Scientist: The target is precorrin-6A/cobalt-precorrin-6A reductase from Rhodobacterales.

Target sequence: MTLLLLAGTGEAKDIARGLADAGVTAIASLAGATRAPKPLALETRIGGFGGADGFRSYLAEAGITAVLDATHPFAHQITDRTAQICAESNLPYIQFLRPTWTPEAGDNWTQIDREEDAAAHFIAGQTVFLGTGRQTLDRFANVADCRIICRQIDPPTGPFPFAGGEFLVGRPPFPVADEVALFKRLGVDWLVVKNAGGERSRTKLVAARDLNIPVLMIRRPPMPDGPKVETVDDALAWAAAL

Starting minibinder: GEPMLNRVEMLWKFVEVFDENYGIFFGDKSEEETEDYAAEKLNKFFELVDKYYPDAKEISESQFYDLFNEAFAQ

Structure prediction before any mutation:
Amino acid sequence: MTLLLLAGTGEAKDIARGLADAGVTAIASLAGATRAPKPLALETRIGGFGGADGFRSYLAEAGITAVLDATHPFAHQITDRTAQICAESNLPYIQFLRPTWTPEAGDNWTQIDREEDAAAHFIAGQTVFLGTGRQTLDRFANVADCRIICRQIDPPTGPFPFAGGEFLVGRPPFPVADEVALFKRLGVDWLVVKNAGGERSRTKLVAARDLNIPVLMIRRPPMPDGPKVETVDDALAWAAAL
Amino acid sequence: GEPMLNRVEMLWKFVEVFDENYGIFFGDKSEEETEDYAAEKLNKFFELVDKYYPDAKEISESQFYDLFNEAFAQ
């Protein structure tokens, strides 16, 4: 029995610790370095699998008998690849899928399915802060006459792809107080985010609540068929039942 | 006091920061590019730890973010 843990969320740390404490023979797959410490009693692998075919080869060569998928909820291609290959190979598979964020008192959220749907909510002259990242930025090109601010960690390599927008270089950490100050300074009218879930990612949502800024919340992509758990304890219970 | 991080805690903090900020790190990358990119940046991060704090068993959270951000500036 060798369990593969795909460690792509902060909760994967607690899953890995629990597997080690329970004496489960497991390999944690995470971003790693040749200089990184051996992080736990678990064997660790580093780097990509080389696409779908590389993943199939790895599962066979490493003698993997089950997969616990704790990748990010928006890592859609990775999740689909993993679930499909496990089904093809008759390998037990579970997805650790932490709960979505839900609105609390003082929140003003509207759910949308995709980035292109955002434009219908804006009024000309408004400032829109994008917490959605660079990859889907072009999907906001249908927004007319708004100031679009796209935060990214790297300096921009070229001009903003459409009129009215600008890049903002920002690097973590992003505590609530800093987000409040930033949103005030920029005059943010709308915040657009992906519903990643998790407690550590909420700081910009708390800042928006504090400033009464409405939020467009992008729903998660469809998940593959198959079993899911929402908690570390349930992920560990699944592993123990293998 | 500011949290202190040993090398195992640094590794998991790196994973947490990627998770918290997924859209700005991984949103424009293919599946394979995302895995290679994360590995590259983690390698750079620990090279910087070894360079600036070669004998330290722990670094502060502020020192972690300084080196994390330097790894992405390169």

Every structure and binding outcome here is a prediction, and nothing has been measured.

What does the binder mutation F26R do?

Colleague: Phe26, on helix 1, only grazes the target's Gln135. The mutation gives a predicted gain and becomes the current lead. Arg26 rests against Gln135 and hydrogen-bonds to the backbone of target Phe74, so a long polar side chain probably suits this spot better.

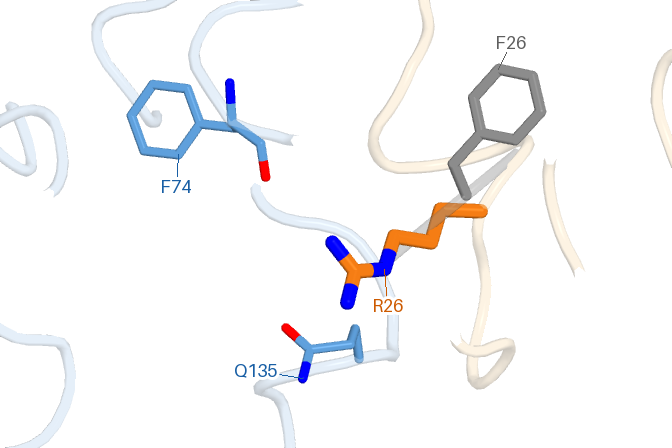
F26R beside Phe74 and Gln135, with the old side chain gray, the new one orange and target residues blue. Here and below, any dashes link polar atoms that lie close in one sampled model; the discussion ignores those that don't recur across predictions.

Scientist: What about adding V15M+Y65L?

Colleague: Val15 on helix 1 brushes target Ala7 and Thr9, while Tyr65 on helix 3 lies against target Pro172 and Pro173. Predicted binding is sharply reduced. Met15 adds little contact, Leu65 keeps only Pro173, and binder Trp12 loses target Ala7 and Leu30. Either removing the ring from the prolines or disturbing Trp12 could be responsible.

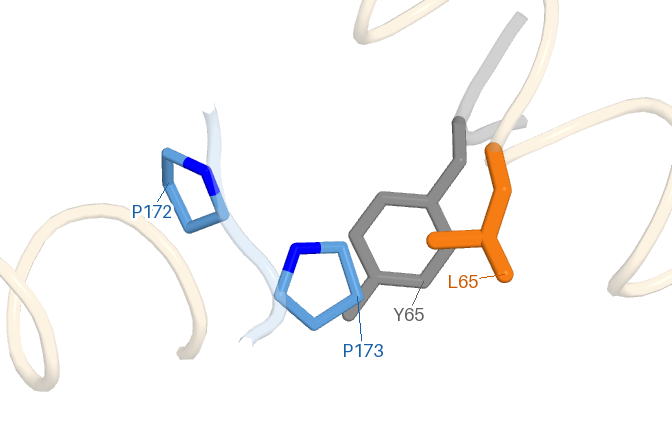
Y65L with target Pro172 and Pro173.

Scientist: And I24L, on helix 1?

Colleague: Ile24 touches target Gln152 and Phe174. Leucine comes out ahead in the prediction and joins Arg26 in the current lead. It keeps both contacts and adds target Arg151 and Ile153, suggesting that branching farther from the backbone fits this patch better.

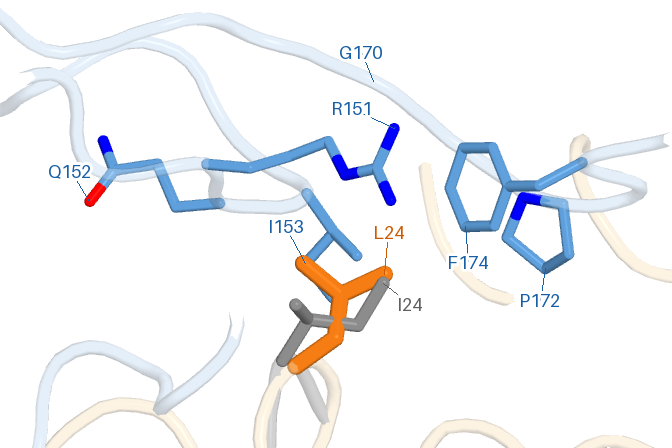
I24L among target Arg151, Gln152, Ile153 and Phe174.

Scientist: How does E16H fare?

Colleague: Glu16, on helix 1, forms a salt bridge with target Arg200. Predicted binding is essentially unchanged, so glutamate stays. His16 leans on the same arginine, which may make up for the lost charge pair.

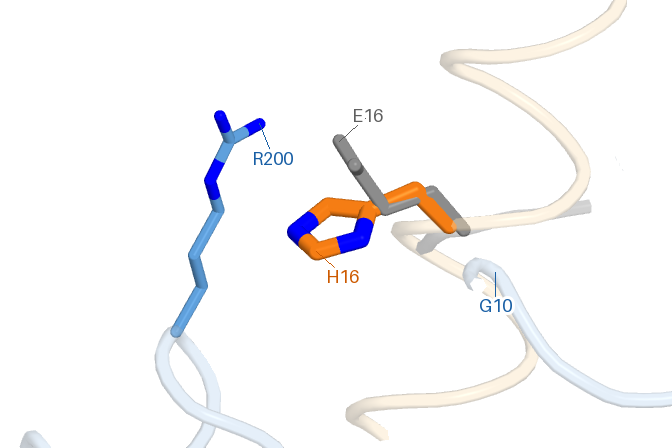
E16H near target Gly10 and Arg200.

Scientist: What happens with R7E+A38F?

Colleague: Arg7 on helix 1 contacts target Pro37 and hydrogen-bonds to the backbone of target Arg35; Ala38 on helix 2 skims target Ala31. The result is a large predicted loss. Glu7 forms a salt bridge with Arg35 and Phe38 meets target Gly32, but the binder shifts, and its Asp19 loses target Thr9 and Gly10. That displacement may outweigh the new contacts, and either mutation could cause it.

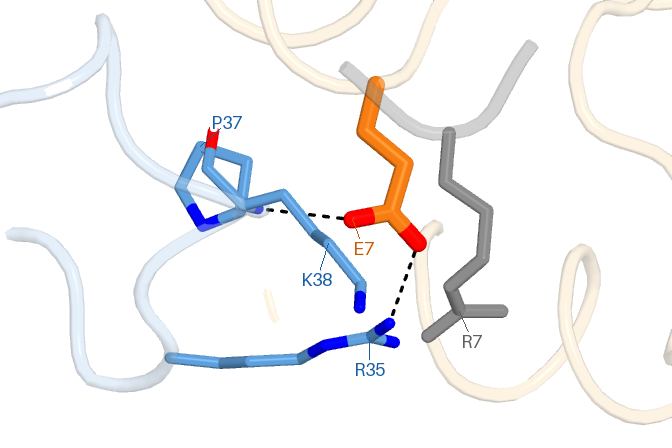
R7E alongside target Arg35, Pro37 and Lys38.

Scientist: And D19H+F72D?

Colleague: Asp19, on helix 1, touches target Thr9, hydrogen-bonds to target His72 and the Gly10 backbone, and pairs with target Arg98. Binder Phe72, on helix 3, just reaches target Ile153 and Asp154. This variant is computed to be unfavorable. His19 keeps its backbone bond to His72 but loses the Gly10 bond and the salt bridge, while Asp72 brings a like charge near Asp154. Both plausibly contribute.

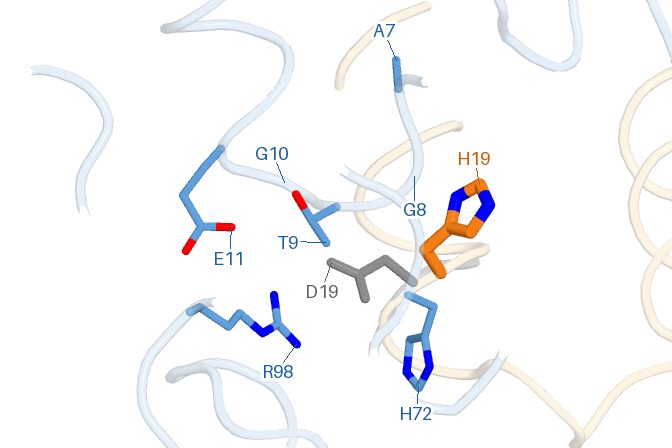
D19H with target Thr9, Gly10, His72 and Arg98.

Scientist: What about G27Y+D28E, in the loop after helix 1?

Colleague: Gly27 shares a backbone hydrogen bond with target Gln135, and Asp28 forms a salt bridge with target Arg134. The prediction is about level, and neither mutation is kept. Tyr27 only grazes Arg134, and Glu28 finds no lasting partner. New contacts elsewhere, including binder Tyr22 against target Phe74, may compensate.

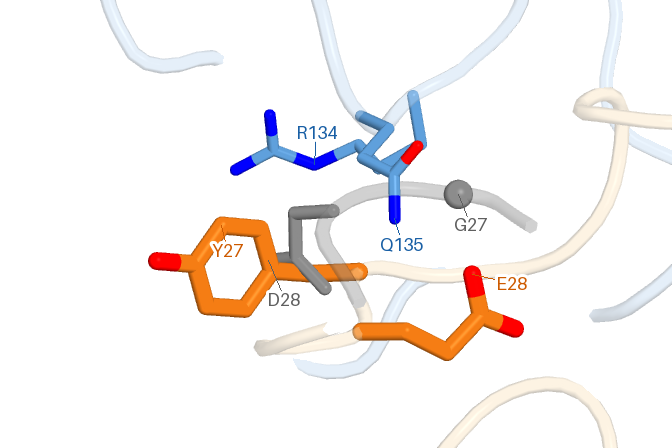
G27Y+D28E near target Arg134 and Gln135.

Scientist: How about E20V+E31K?

Colleague: Glu20 on helix 1 lies against target Arg200. Glu31 on helix 2 nestles against target Ala75, Gln77 and Ile78, hydrogen-bonding to the backbone from His76 through Ile78. The pair falls far behind in the prediction. Val20 still touches Arg200, but Lys31 retains only Ala75. The lost hydrogen bonds are a likely cause, though Val20 may share the cost.

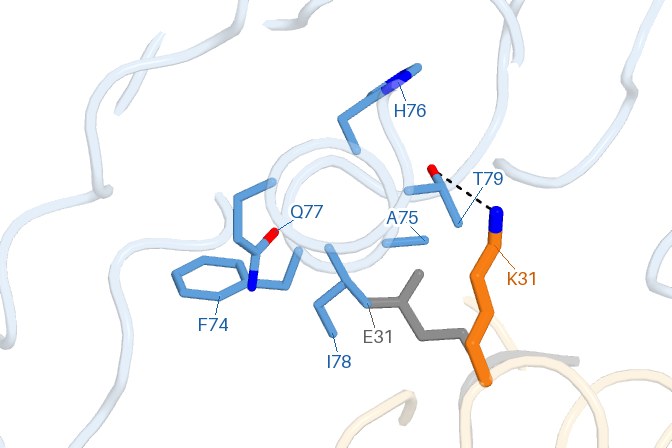
E31K beside target Ala75, His76, Gln77 and Ile78.

Scientist: And E31H alone?

Colleague: This replaces the same backbone-bonding glutamate, and predicted binding is reduced. His31 still touches target Ala75, Gln77 and Ile78 but makes none of those hydrogen bonds. A target helix begins here, so its exposed backbone NH groups probably favor a carboxylate over mere packing.

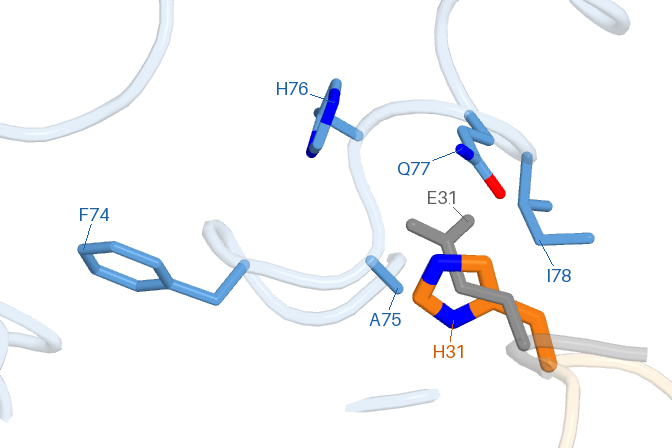
E31H with target Ala75, His76, Gln77 and Ile78.

Scientist: What does D50N do, farther along helix 2?

Colleague: Asp50 pairs with the charge of target Arg35. The model sees no real difference, so aspartate remains. Asn50 has no consistent target contact, suggesting that this salt bridge is dispensable.

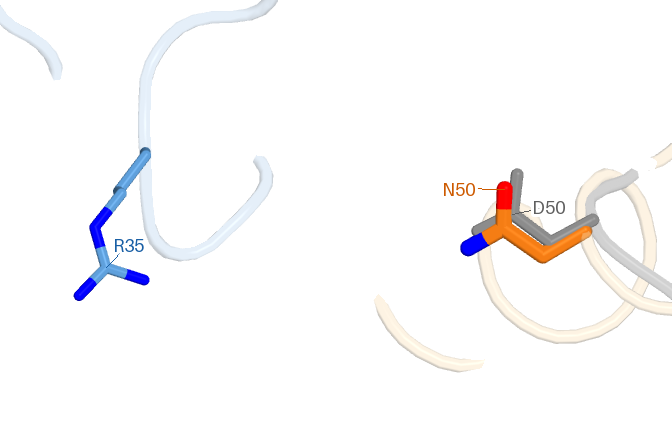
D50N near target Arg35.

Scientist: Back in the loop, what about D28Q?

Colleague: Asp28 has its salt bridge to target Arg134. Predicted binding holds steady, and the current lead stands. Gln28 merely brushes target Gln135. As with the earlier loop variant, the bridge seems to add little.

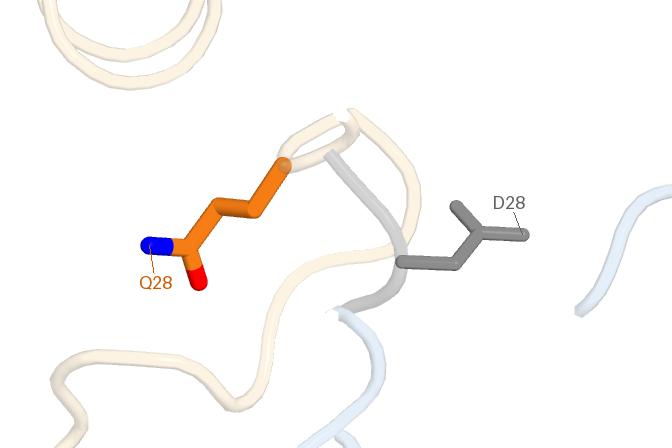
D28Q, with the old binder overlaid on the new pose and no target residue close enough to draw.

Scientist: How does D19I+A39Q turn out?

Colleague: Asp19 holds its polar network with target Gly10, His72 and Arg98, and Ala39 on helix 2 sits against target Ala31. By the model, this variant is much less likely to bind. Ile19 touches target Gly8 and His72 without those polar bonds, and Gln39 makes only glancing contacts. A hydrophobic residue probably suits the polar site poorly, though glutamine may also be too large for position 39.

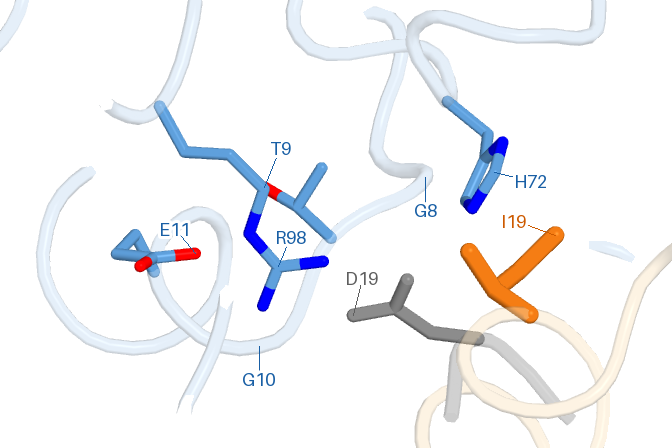
D19I among target Gly8, Gly10, His72 and Arg98.

Scientist: And E31T+A39S?

Colleague: Glu31 bonds to the start of the target helix, while Ala39 meets target Ala31. Together the mutations bring a predicted loss. Thr31 keeps only target Ile78, and Ser39 touches its surroundings loosely. Threonine is probably too short to reach the backbone, but its effect cannot be separated from serine's.

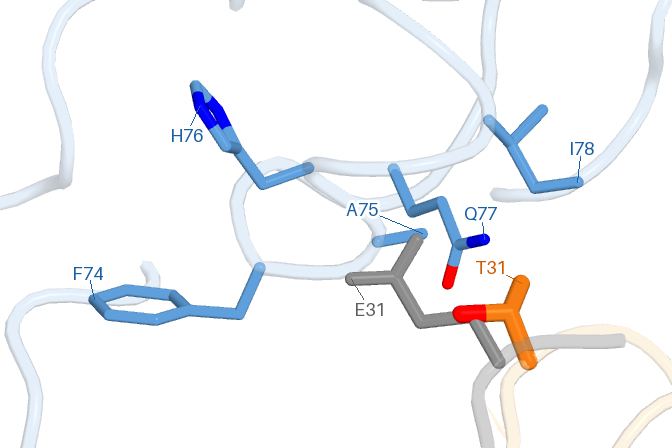
E31T beside target Ala75, His76, Gln77 and Ile78.

Scientist: What about G23N+F72I?

Colleague: Gly23 on helix 1 lightly touches target Gly133 and Arg134, and Phe72 skims target Ile153 and Asp154. Predicted binding is improved, and both mutations enter the current lead. Ile72 settles against Ile153, Asn23 brushes target residues including Phe74 and Lys194, and binder Tyr22 regains target Phe74 and Ala75. Better hydrophobic packing is a plausible reason, but neither mutation can take sole credit.

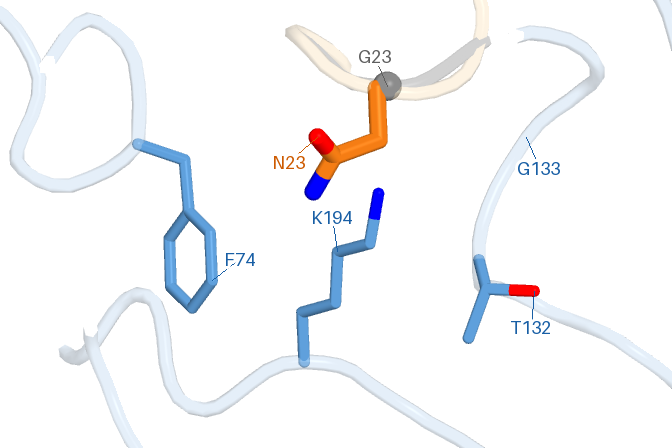
G23N with target Phe74, Thr132, Gly133 and Lys194.

Scientist: On that background, what does E31G do?

Colleague: Glu31 still hydrogen-bonds to the target backbone from His76 through Ile78. Glycine comes out behind in the prediction. It scarcely reaches Gln77 and Ile78, which again points to the carboxylate's importance, although glycine may also loosen helix 2.

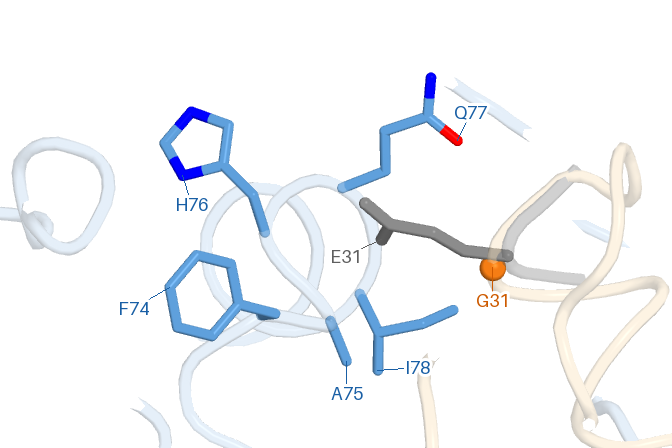
E31G near target His76, Gln77 and Ile78.

Scientist: And N23H?

Colleague: Asn23 makes light contact with target Phe74, Lys194 and the loop from Thr132 to Arg134. Predicted binding is about the same, so asparagine stays. His23 presses more closely on Phe74 and Lys194, but binder Asp19 loses its backbone bond to target His72, and binder Tyr22 leaves target Ala75. These changes may cancel out.

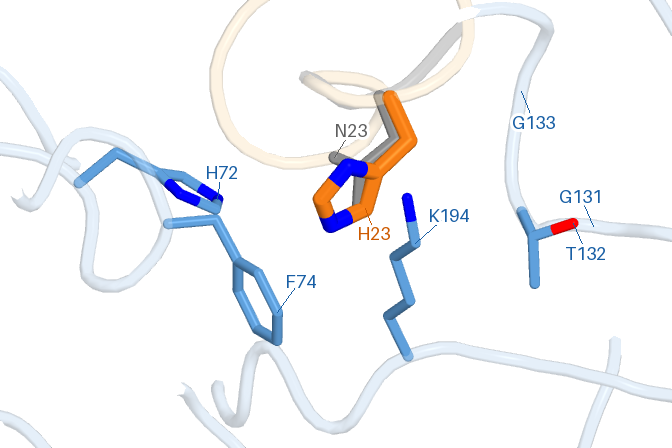
N23H among target His72, Phe74, Thr132 and Lys194.

Scientist: Which design ranks highest overall?

Colleague: The one carrying G23N+I24L+F26R+F72I, a large predicted gain over the start, with a confidently modelled interface.

Its sequence: GEPMLNRVEMLWKFVEVFDENYNLFRGDKSEEETEDYAAEKLNKFFELVDKYYPDAKEISESQFYDLFNEAIAQ

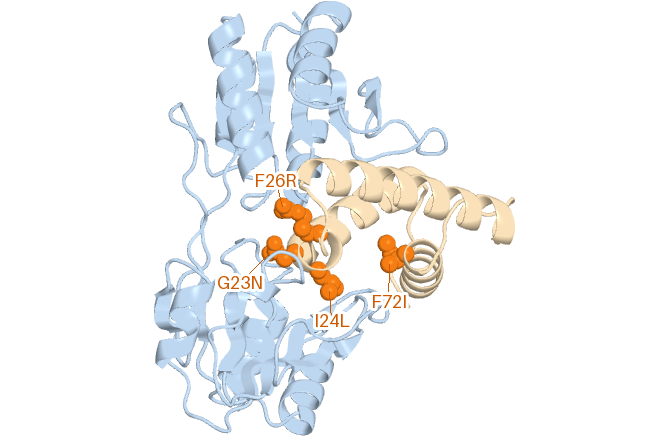
The final complex, with the target pale blue, the binder pale orange and side chains that differ from the start as orange spheres.

Scientist: So what does this target want from a binder?

Colleague: The predictions most clearly favor glutamate at binder position 31, bonding to the target backbone from His76 through Ile78. They also favor aspartate at 19, facing target Gly10, His72 and Arg98, although that evidence comes from paired mutations.

Leucine is preferred over isoleucine at 24, against target Ile153 and Phe174, and arginine over phenylalanine at 26, beside target Gln135. Binder Asn23 and Ile72 are favored together. More tentatively, the predictions support keeping arginine at 7, small side chains at 38 and 39, and an aromatic ring at 65 against the target's prolines, while leaving binder Trp12's packing intact.

The salt bridges from binder positions 16, 28 and 50 each appear replaceable. The changes to avoid, by the model, are those that break the polar networks at 19 and 31, and possibly those that put a negative charge beside target Asp154.